# Mutating a minibinder against a DUF2190 domain-containing protein

The starting design is a 66-residue minibinder that lays two helices and a short strand against a DUF2190 domain-containing protein from Betaproteobacteria.

Target sequence: MIIDKRNEFASATALNTGGAGTYNVGNVIDLSVPHDLGGDGALYLVIQADTTITAGASGTVAFQLVSDAGSALETDGSQTVHFSTGTRTVGDGIPAGTVLAAVQLPMEGSKPYERFIGIQQVTGTAAVTAGKINAFLTPDVARWKAYDSPSQV

Starting design: SMSPEMKALLKVMKRFLENTEANGEEKLEVEAGKDATPEEREAAKQEILELLEEIREILKAVEEQQ

Modelled complex:
């Protein structure tokens, strides 16, 4: 079980090939307590095809950011969905390098984030047959530079 | 020194940048929705190019601290 304080969900992480369904992908991030992602900095979710994603005929994928009270994120619809890429037909393949999501997370006016947060793959029609993703949360560049300053220590 | 959380994030940011560069920024595809207009698709791509530049700056700053 990889539950820690990292902002990384997936790094060259293989997608599920099990056919139509919802699957957890990569690491689950532990937010310590259920609450809205508050603070003074914006968080961005990035999801990228690391290698070309392929599927059977008419196969579709969507990727979603979810939270749950338990670290084994539910896939039955009881998990809270905070963002979805929407359903995309895989077709001839989603090329390696494609950015599937690059969004600022909603901090206000949305459902509260529960303790555990992760990425889910939603496969439709036919199984994914190949592909890996990268997925992570990133703060603003100015905030990164402030953390590197000796005066912050 | 950097926390383990910071190191893990920098690693995946580096992989994101390296993967995009290896496949060619000119060939970069950005999901903007099935019904996105050409203008919306171009705006989404420009947002990603800006994010990539921010990541380059972060990685450069970290390298200079090493």
């Amino acid at each position: 079980m990889i539950i820690d304080k990292r902002n990384e969900f997936a790094s060259a992480t293989a997608l599920n090939t099990g056919g139509a369904g919802t699957y957890n992908v990569g690491n689950v991030i532990d937010l310590s307590v259920p609450h809205d992602l508050g603070g003074d900095g914006a968080l961005y979710l990035v999801i990228q095809a690391d290698t070309t994603i392929t599927a059977g005929a008419s196969g579709t994928v969507a990727f979603q950011l979810v939270s749950d009270a338990g670290s084994a994120l539910e896939t039955d619809g009881s998990q809270t969905v905070h963002f979805s890429t929407g359903t995309r037909t895989v077709g001839d393949g989603i090329p390696a390098g494609t950015v599937l999501a690059a969004v600022q997370l909603p901090m206000e006016g949305s459902k509260p984030y529960e303790r555990f947060i992760g990425i889910q793959q939603v496969t439709g029609t036919a199984a994914v047959t190949a592909g890996k993703i990268n997925a992570f949360l990133t703060p603003d560049v100015a905030r990164w530079k402030a953390y590197d300053s000796p005066s912050q220590v | 020194s950097m926390s383990p959380e910071m190191k893990a994030l920098l690693k995946v940011m580096k992989r994101f940048l390296e993967n995009t560069e290896a496949n060619g920024e000119e060939k970069l595809e950005v999901e903007a929705g099935k019904d996105a207009t050409p203008e919306e698709r171009e705006a989404a791509k420009q947002e990603i190019l800006e994010l990539l530049e921010e990541i380059r700056e972060i990685l450069k700053a970290v390298e200079e601290q090493q």

The binder's first helix sets Leu9, Met13 and Phe16 against target Phe136, its strand pairs with the backbone of target Val99, and its second helix reaches target Val141 and Trp144. All structures and binding effects here are computed, not measured.

## Thr20 to Ile and Glu47 to Phe

Introducing these mutations is predicted to raise binding greatly. In helix 1, Ile20 gives up threonine's hydrogen bond to target Gln48. In helix 2, Phe47 replaces an unengaged glutamate and rests against target Tyr44 and Ala102, plausibly burying nonpolar surface. Neither mutation is tested alone, and both carry forward as the running best.

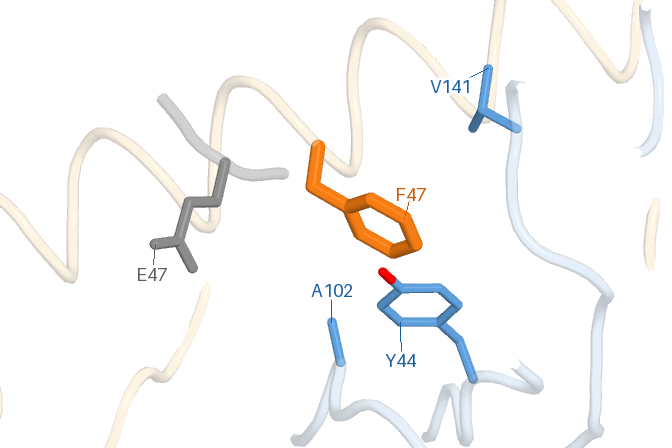
Glu47 to Phe, with the old side chain gray, the new one orange, and target Tyr44, Ala102 and Val141 blue. Throughout, dashed lines are the polar contacts of just the one model drawn; the text counts only contacts that most of the models share.

## Glu29 to Arg and Phe47 to Ser

This candidate looks like a step backward in predicted binding. On the strand, Arg29 keeps the backbone pairing but loses the salt bridge to target Arg88, whose charge it now shares. The small Ser47 leaves target Tyr44 and Ala102. Either loss could matter.

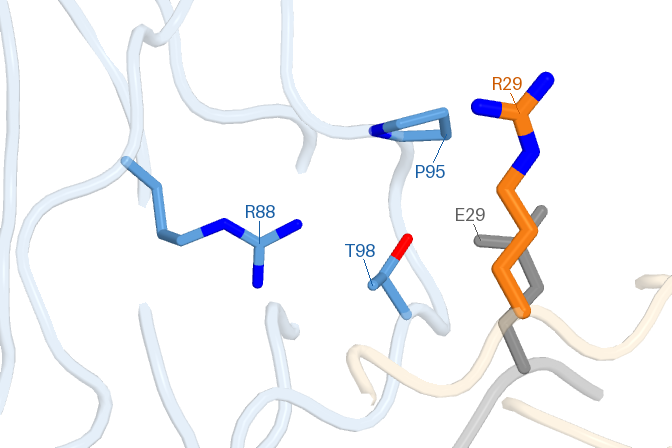
Glu29 to Arg beside target Arg88, Pro95 and Thr98.

## Glu29 to Asp and Val30 to Leu

This pair within the binder's strand disfavors binding in the model. Both positions disengage, giving up the salt bridge to target Arg88 and the pairing and packing with target Val99. Even conservative changes can apparently unseat the strand.

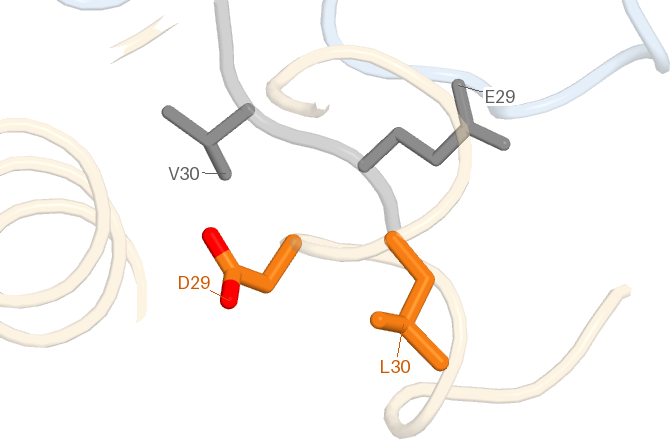
Glu29 to Asp and Val30 to Leu, with the old binder laid onto the new pose.

## Ile48 to Met and Ile58 to Gln

Relative to the running best, these helix 2 mutations seem to disfavor predicted complex formation. Met48 still meets target Val99 and Ala102. Gln58 keeps target Trp144 and adds Val141 and Lys145, but a polar amide may suit the tryptophan less than isoleucine does.

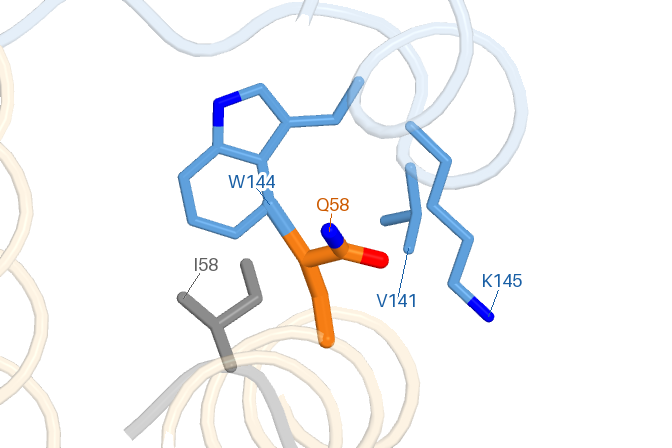
Ile58 to Gln near target Val141, Trp144 and Lys145.

## Val12 to Ala and Leu51 to Tyr

These mutations make the design a far poorer predicted binder than the running best. No reliable pose emerges. Alanine may leave a gap where binder Val12 met target Glu8 and Phe136, while tyrosine adds bulk where binder Leu51 only grazed target Thr138 and Val141.

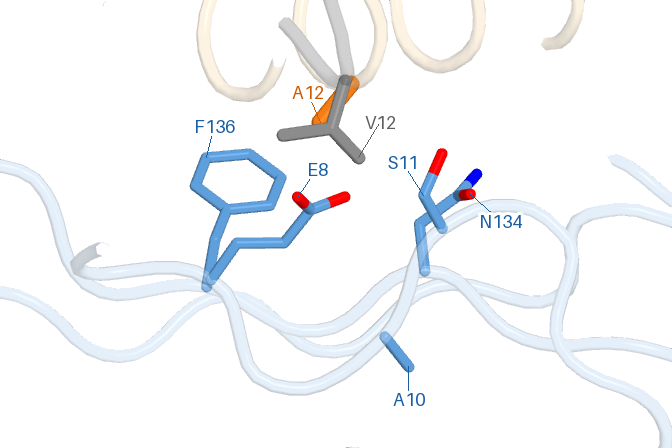
Val12 to Ala near target Glu8, Ser11, Asn134 and Phe136.

## Glu29 to Tyr and Leu51 to Tyr

Introducing both tyrosines is expected to lower binding sharply. Tyr51 gains packing and a hydrogen bond at target Thr138, but Tyr29 forfeits the salt bridge to target Arg88, and binder Leu9 leaves target Asn7 and Phe136. The losses may outweigh the gains.

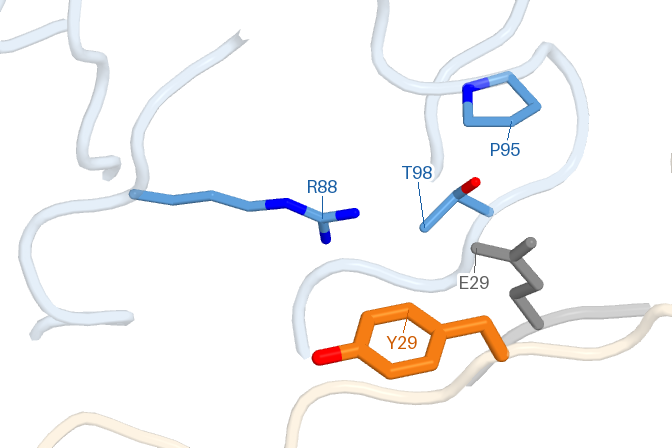
Glu29 to Tyr beside target Arg88, Pro95 and Thr98.

## Glu5 to Asp and Glu54 to Ala

This candidate looks like an improvement in predicted binding and becomes the running best. Early in helix 1, the shorter Asp5 forms a salt bridge with target Arg6, despite acidic neighbors. In helix 2, Ala54 surrenders one with target Lys145. Binder Glu31 also gains backbone pairing with target Ala102, which may contribute.

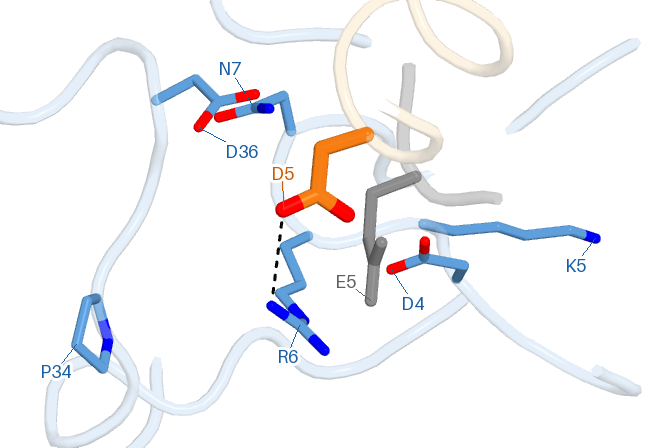
Glu5 to Asp near target Asp4, Arg6 and Asp36.

## Arg15 to Asn and Ala54 to Ile

These mutations, one in each helix, strongly disfavor predicted binding. Asn15 replaces the salt bridge to target Asp50 with hydrogen bonds to it and target Asn134. Ile54 fits more closely against target Val141, Trp144 and Lys145, so added packing alone seems insufficient.

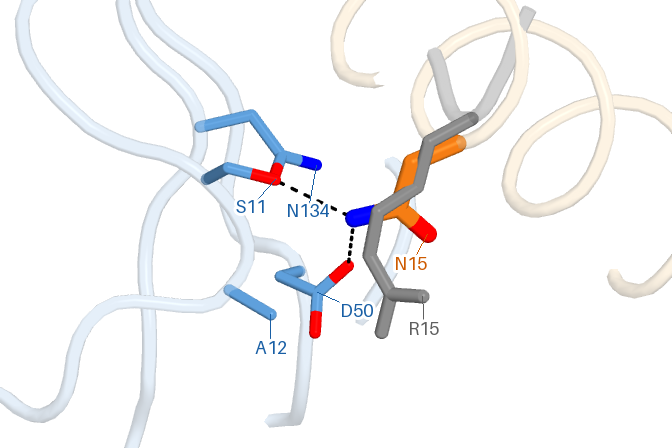
Arg15 to Asn near target Ala12, Asp50 and Asn134.

## Ala8 to Lys and Phe47 to Tyr

Relative to the running best, this pair seems to disfavor modelled complex formation heavily. Lys8, like alanine, only skims the target, but nearby binder Asp5 loses its salt bridge. Tyr47 keeps target Tyr44, trades Val141 for Thr138 and hydrogen-bonds to the Pro139 backbone, possibly drawing the ring from a better seat.

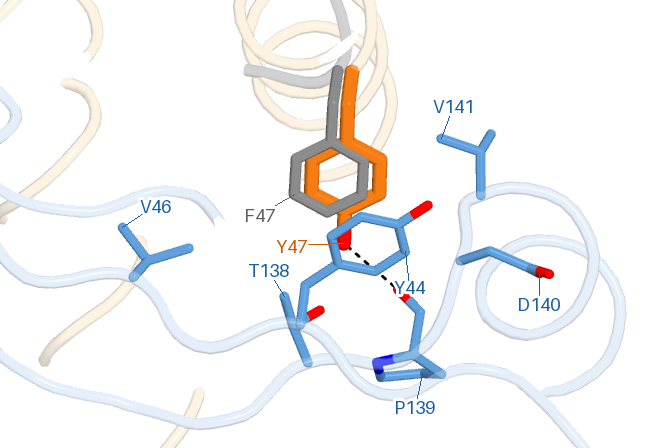
Phe47 to Tyr among target Tyr44, Thr138, Pro139 and Val141.

## Glu57 to Ile and Ile58 to Val

These helix 2 mutations yield a much poorer predicted binder, with no dependable placement. Binder Glu57 only brushed target Asp148, whereas Ile58 leaned on target Trp144. Valine may reach that ring less well, and losing glutamate may destabilize the helix.

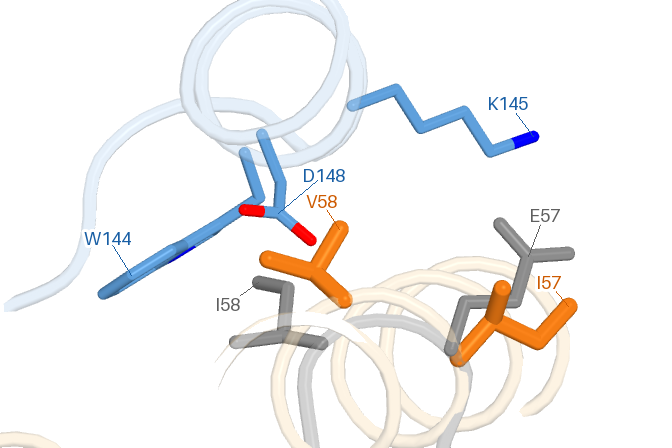
Glu57 to Ile and Ile58 to Val, laid onto the earlier pose near target Trp144, Lys145 and Asp148.

## Asp5 to Ile and Ala32 to Ser

Introducing this pair is predicted to lower binding severely. The pose is uncertain, but isoleucine cannot reproduce aspartate's salt bridge to target Arg6. Ser32 adds polarity to a binder loop that lay near target Phe83 and Val103.

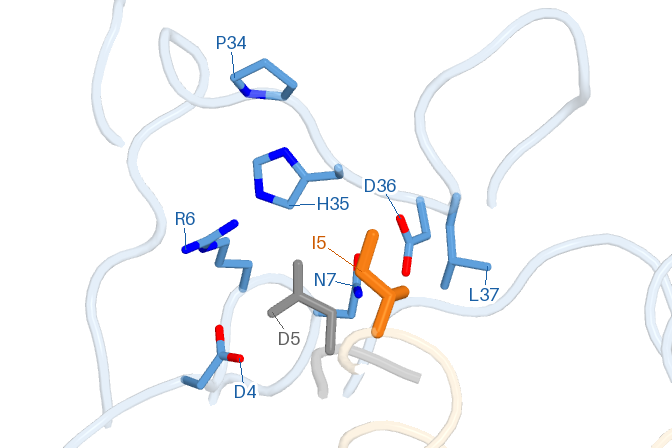
Asp5 to Ile, laid onto the earlier pose near target Asp4, Arg6 and Asp36.

## Leu9 to Met and Glu29 to Asp

In the model, this candidate looks like a step backward. Met9 keeps target Trp144 but exchanges Asn7 and Phe136 for Thr138, and binder Asp5 loses its salt bridge. Asp29 here retains the links to target Arg88 and Val99, so the cost may lie in helix 1.

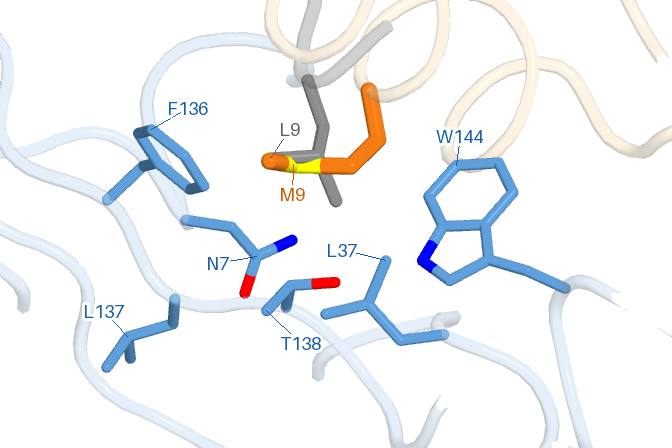
Leu9 to Met among target Asn7, Phe136, Thr138 and Trp144.

## Phe47 to Glu and Glu53 to Pro

This pair within helix 2 strongly disfavors computed binding. Glu47 abandons the ring's contacts with target Tyr44 and Val141, and the binder shifts. Binder position 53 has no lasting partner before or after, but proline could distort the helix.

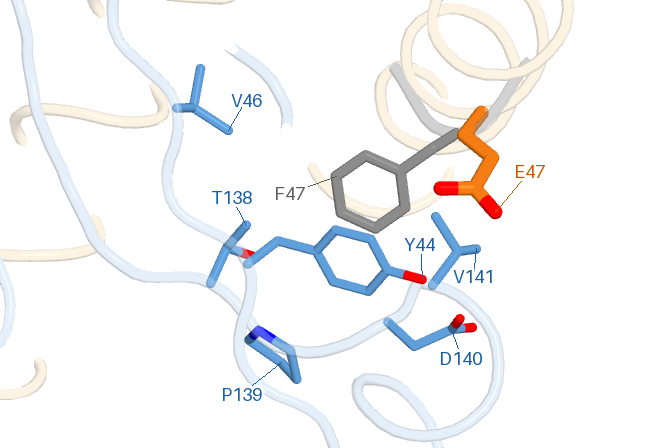
Phe47 to Glu near target Tyr44, Val46 and Val141.

## Arg15 to Ala and Ala61 to Asn

Relative to the running best, these mutations seem to disfavor predicted complex formation greatly. Ala15 loses the salt bridge to target Asp50 and offers no polar replacement. Late in helix 2, Asn61 gains a hydrogen bond to target Asp148, which apparently does not compensate.

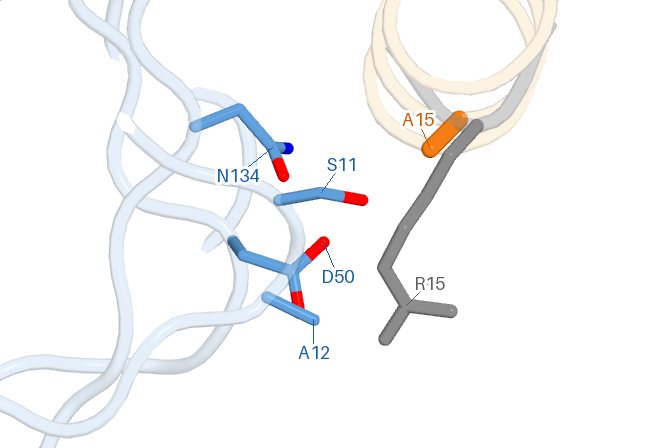
Arg15 to Ala near target Ala12, Asp50 and Asn134.

## Ile20 to Val and Glu31 to Leu

This pair makes the design a far poorer predicted binder, without a trustworthy pose. Binder Ile20 made only glancing contact, and Glu31 paired with target Val99 and Ala102 through backbone atoms that leucine also has. The contacts do not readily explain the drop.

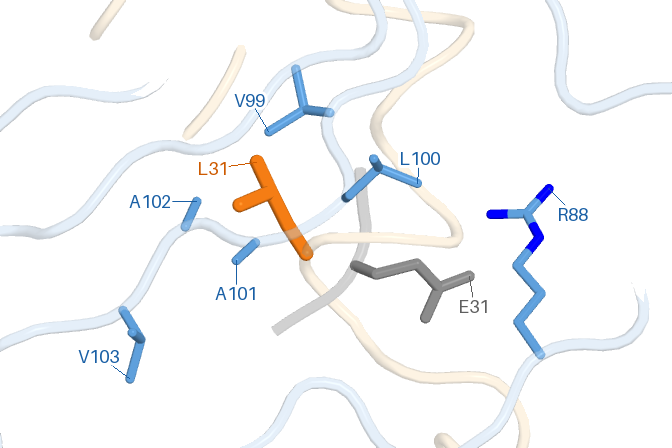
Glu31 to Leu, laid onto the earlier pose near target Arg88, Val99, Leu100 and Ala102.

## Met2 to Gln and Phe16 to Tyr

Introducing these mutations is expected to lower binding steeply, and the placement is unresolved. Binder Met2, in the N-terminal loop, rested on target Tyr147. Phe16 nestled among target Val46, Gln48, Val99 and Phe136, a largely nonpolar site that may not accommodate a hydroxyl.

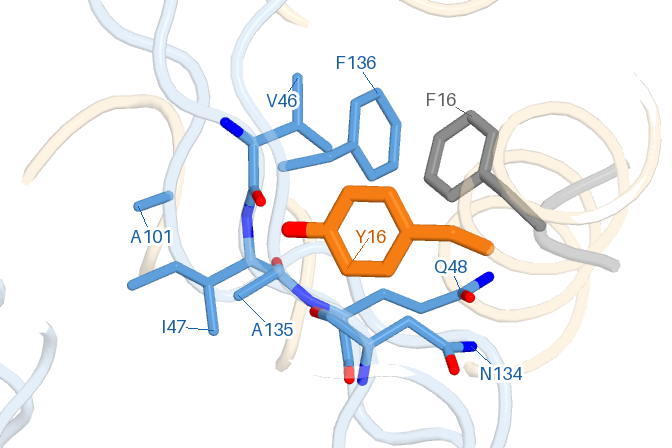
Phe16 to Tyr, laid onto the earlier pose near target Val46, Gln48 and Phe136.

## Met2 to Asp and Arg15 to His

This candidate looks like a large predicted improvement and becomes the running best. Asp2 largely releases target Tyr147, and His15 holds target Asp50 by a hydrogen bond instead of a salt bridge. Binder Met6, Leu9 and Asn19 gain interactions with target Arg143, Thr138 and Gln48, respectively, suggesting that helix 1 settles better.

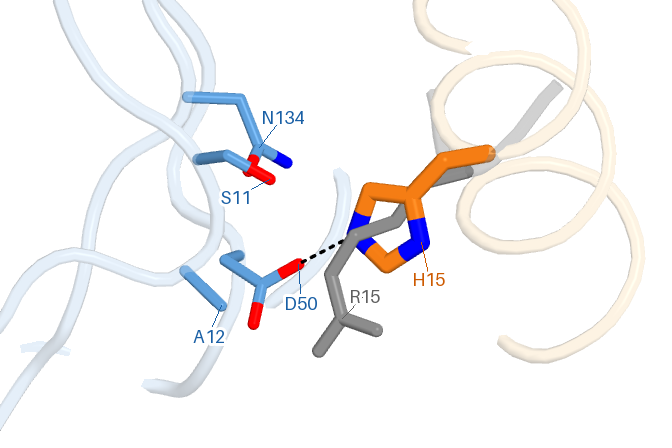
Arg15 to His near target Ala12, Asp50 and Asn134.

## Gly33 to Glu and Ile48 to Met

This pair strongly disfavors modelled binding. In the loop after the strand, Glu33 meets target Phe83, but binder Glu31 and Lys34 lose backbone pairing with target Ala102 and Thr85. Met48 also leaves target Ala102. The pairing may depend on glycine's flexibility, isoleucine's shape or both.

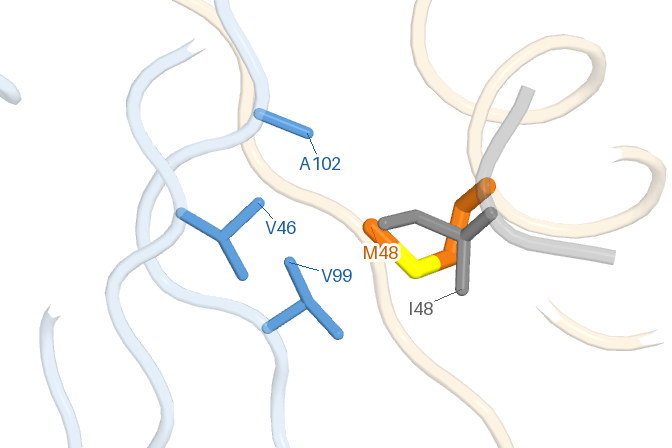
Ile48 to Met beside target Val46, Val99 and Ala102.

## The resulting design

The overall best carries Met2 to Asp, Glu5 to Asp, Arg15 to His, Thr20 to Ile, Glu47 to Phe and Glu54 to Ala. It is predicted to bind far better than the start, with a confidently modelled interface.

Final sequence: SDSPDMKALLKVMKHFLENIEANGEEKLEVEAGKDATPEEREAAKQFILELLEAIREILKAVEEQQ

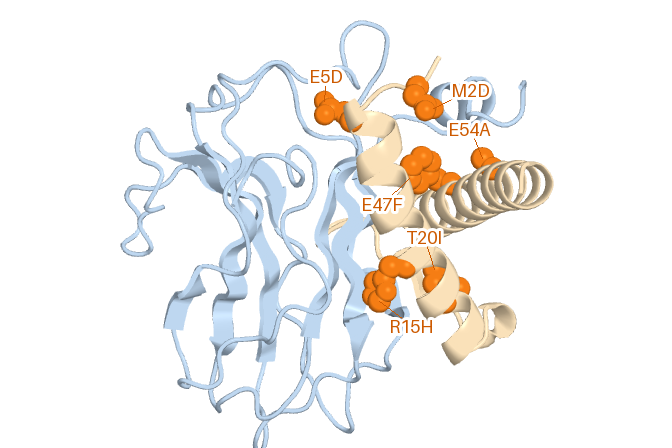
The final complex, with the target pale blue, the binder pale orange and the mutated side chains as orange spheres.

## What this target wants from a binder

The predictions favor a nonpolar core: phenylalanine at binder position 16 against target Val46 and Phe136, another at 47 against target Tyr44, and aliphatic Leu9, Ile48 and Ile58 against target Phe136, Val99 and Trp144. Around it, they favor acids at binder positions 5 and 29 facing target Arg6 and Arg88, histidine at 15 facing target Asp50, and backbone pairing with target Val99, Ala102 and Thr85.

They disfavor candidates with tyrosine at binder positions 16, 47 or 51, methionine at 9 or 48, a smaller or polar residue at 47 or 58, or a disturbed strand. Because the mutations come in pairs, these single-position preferences remain inferences.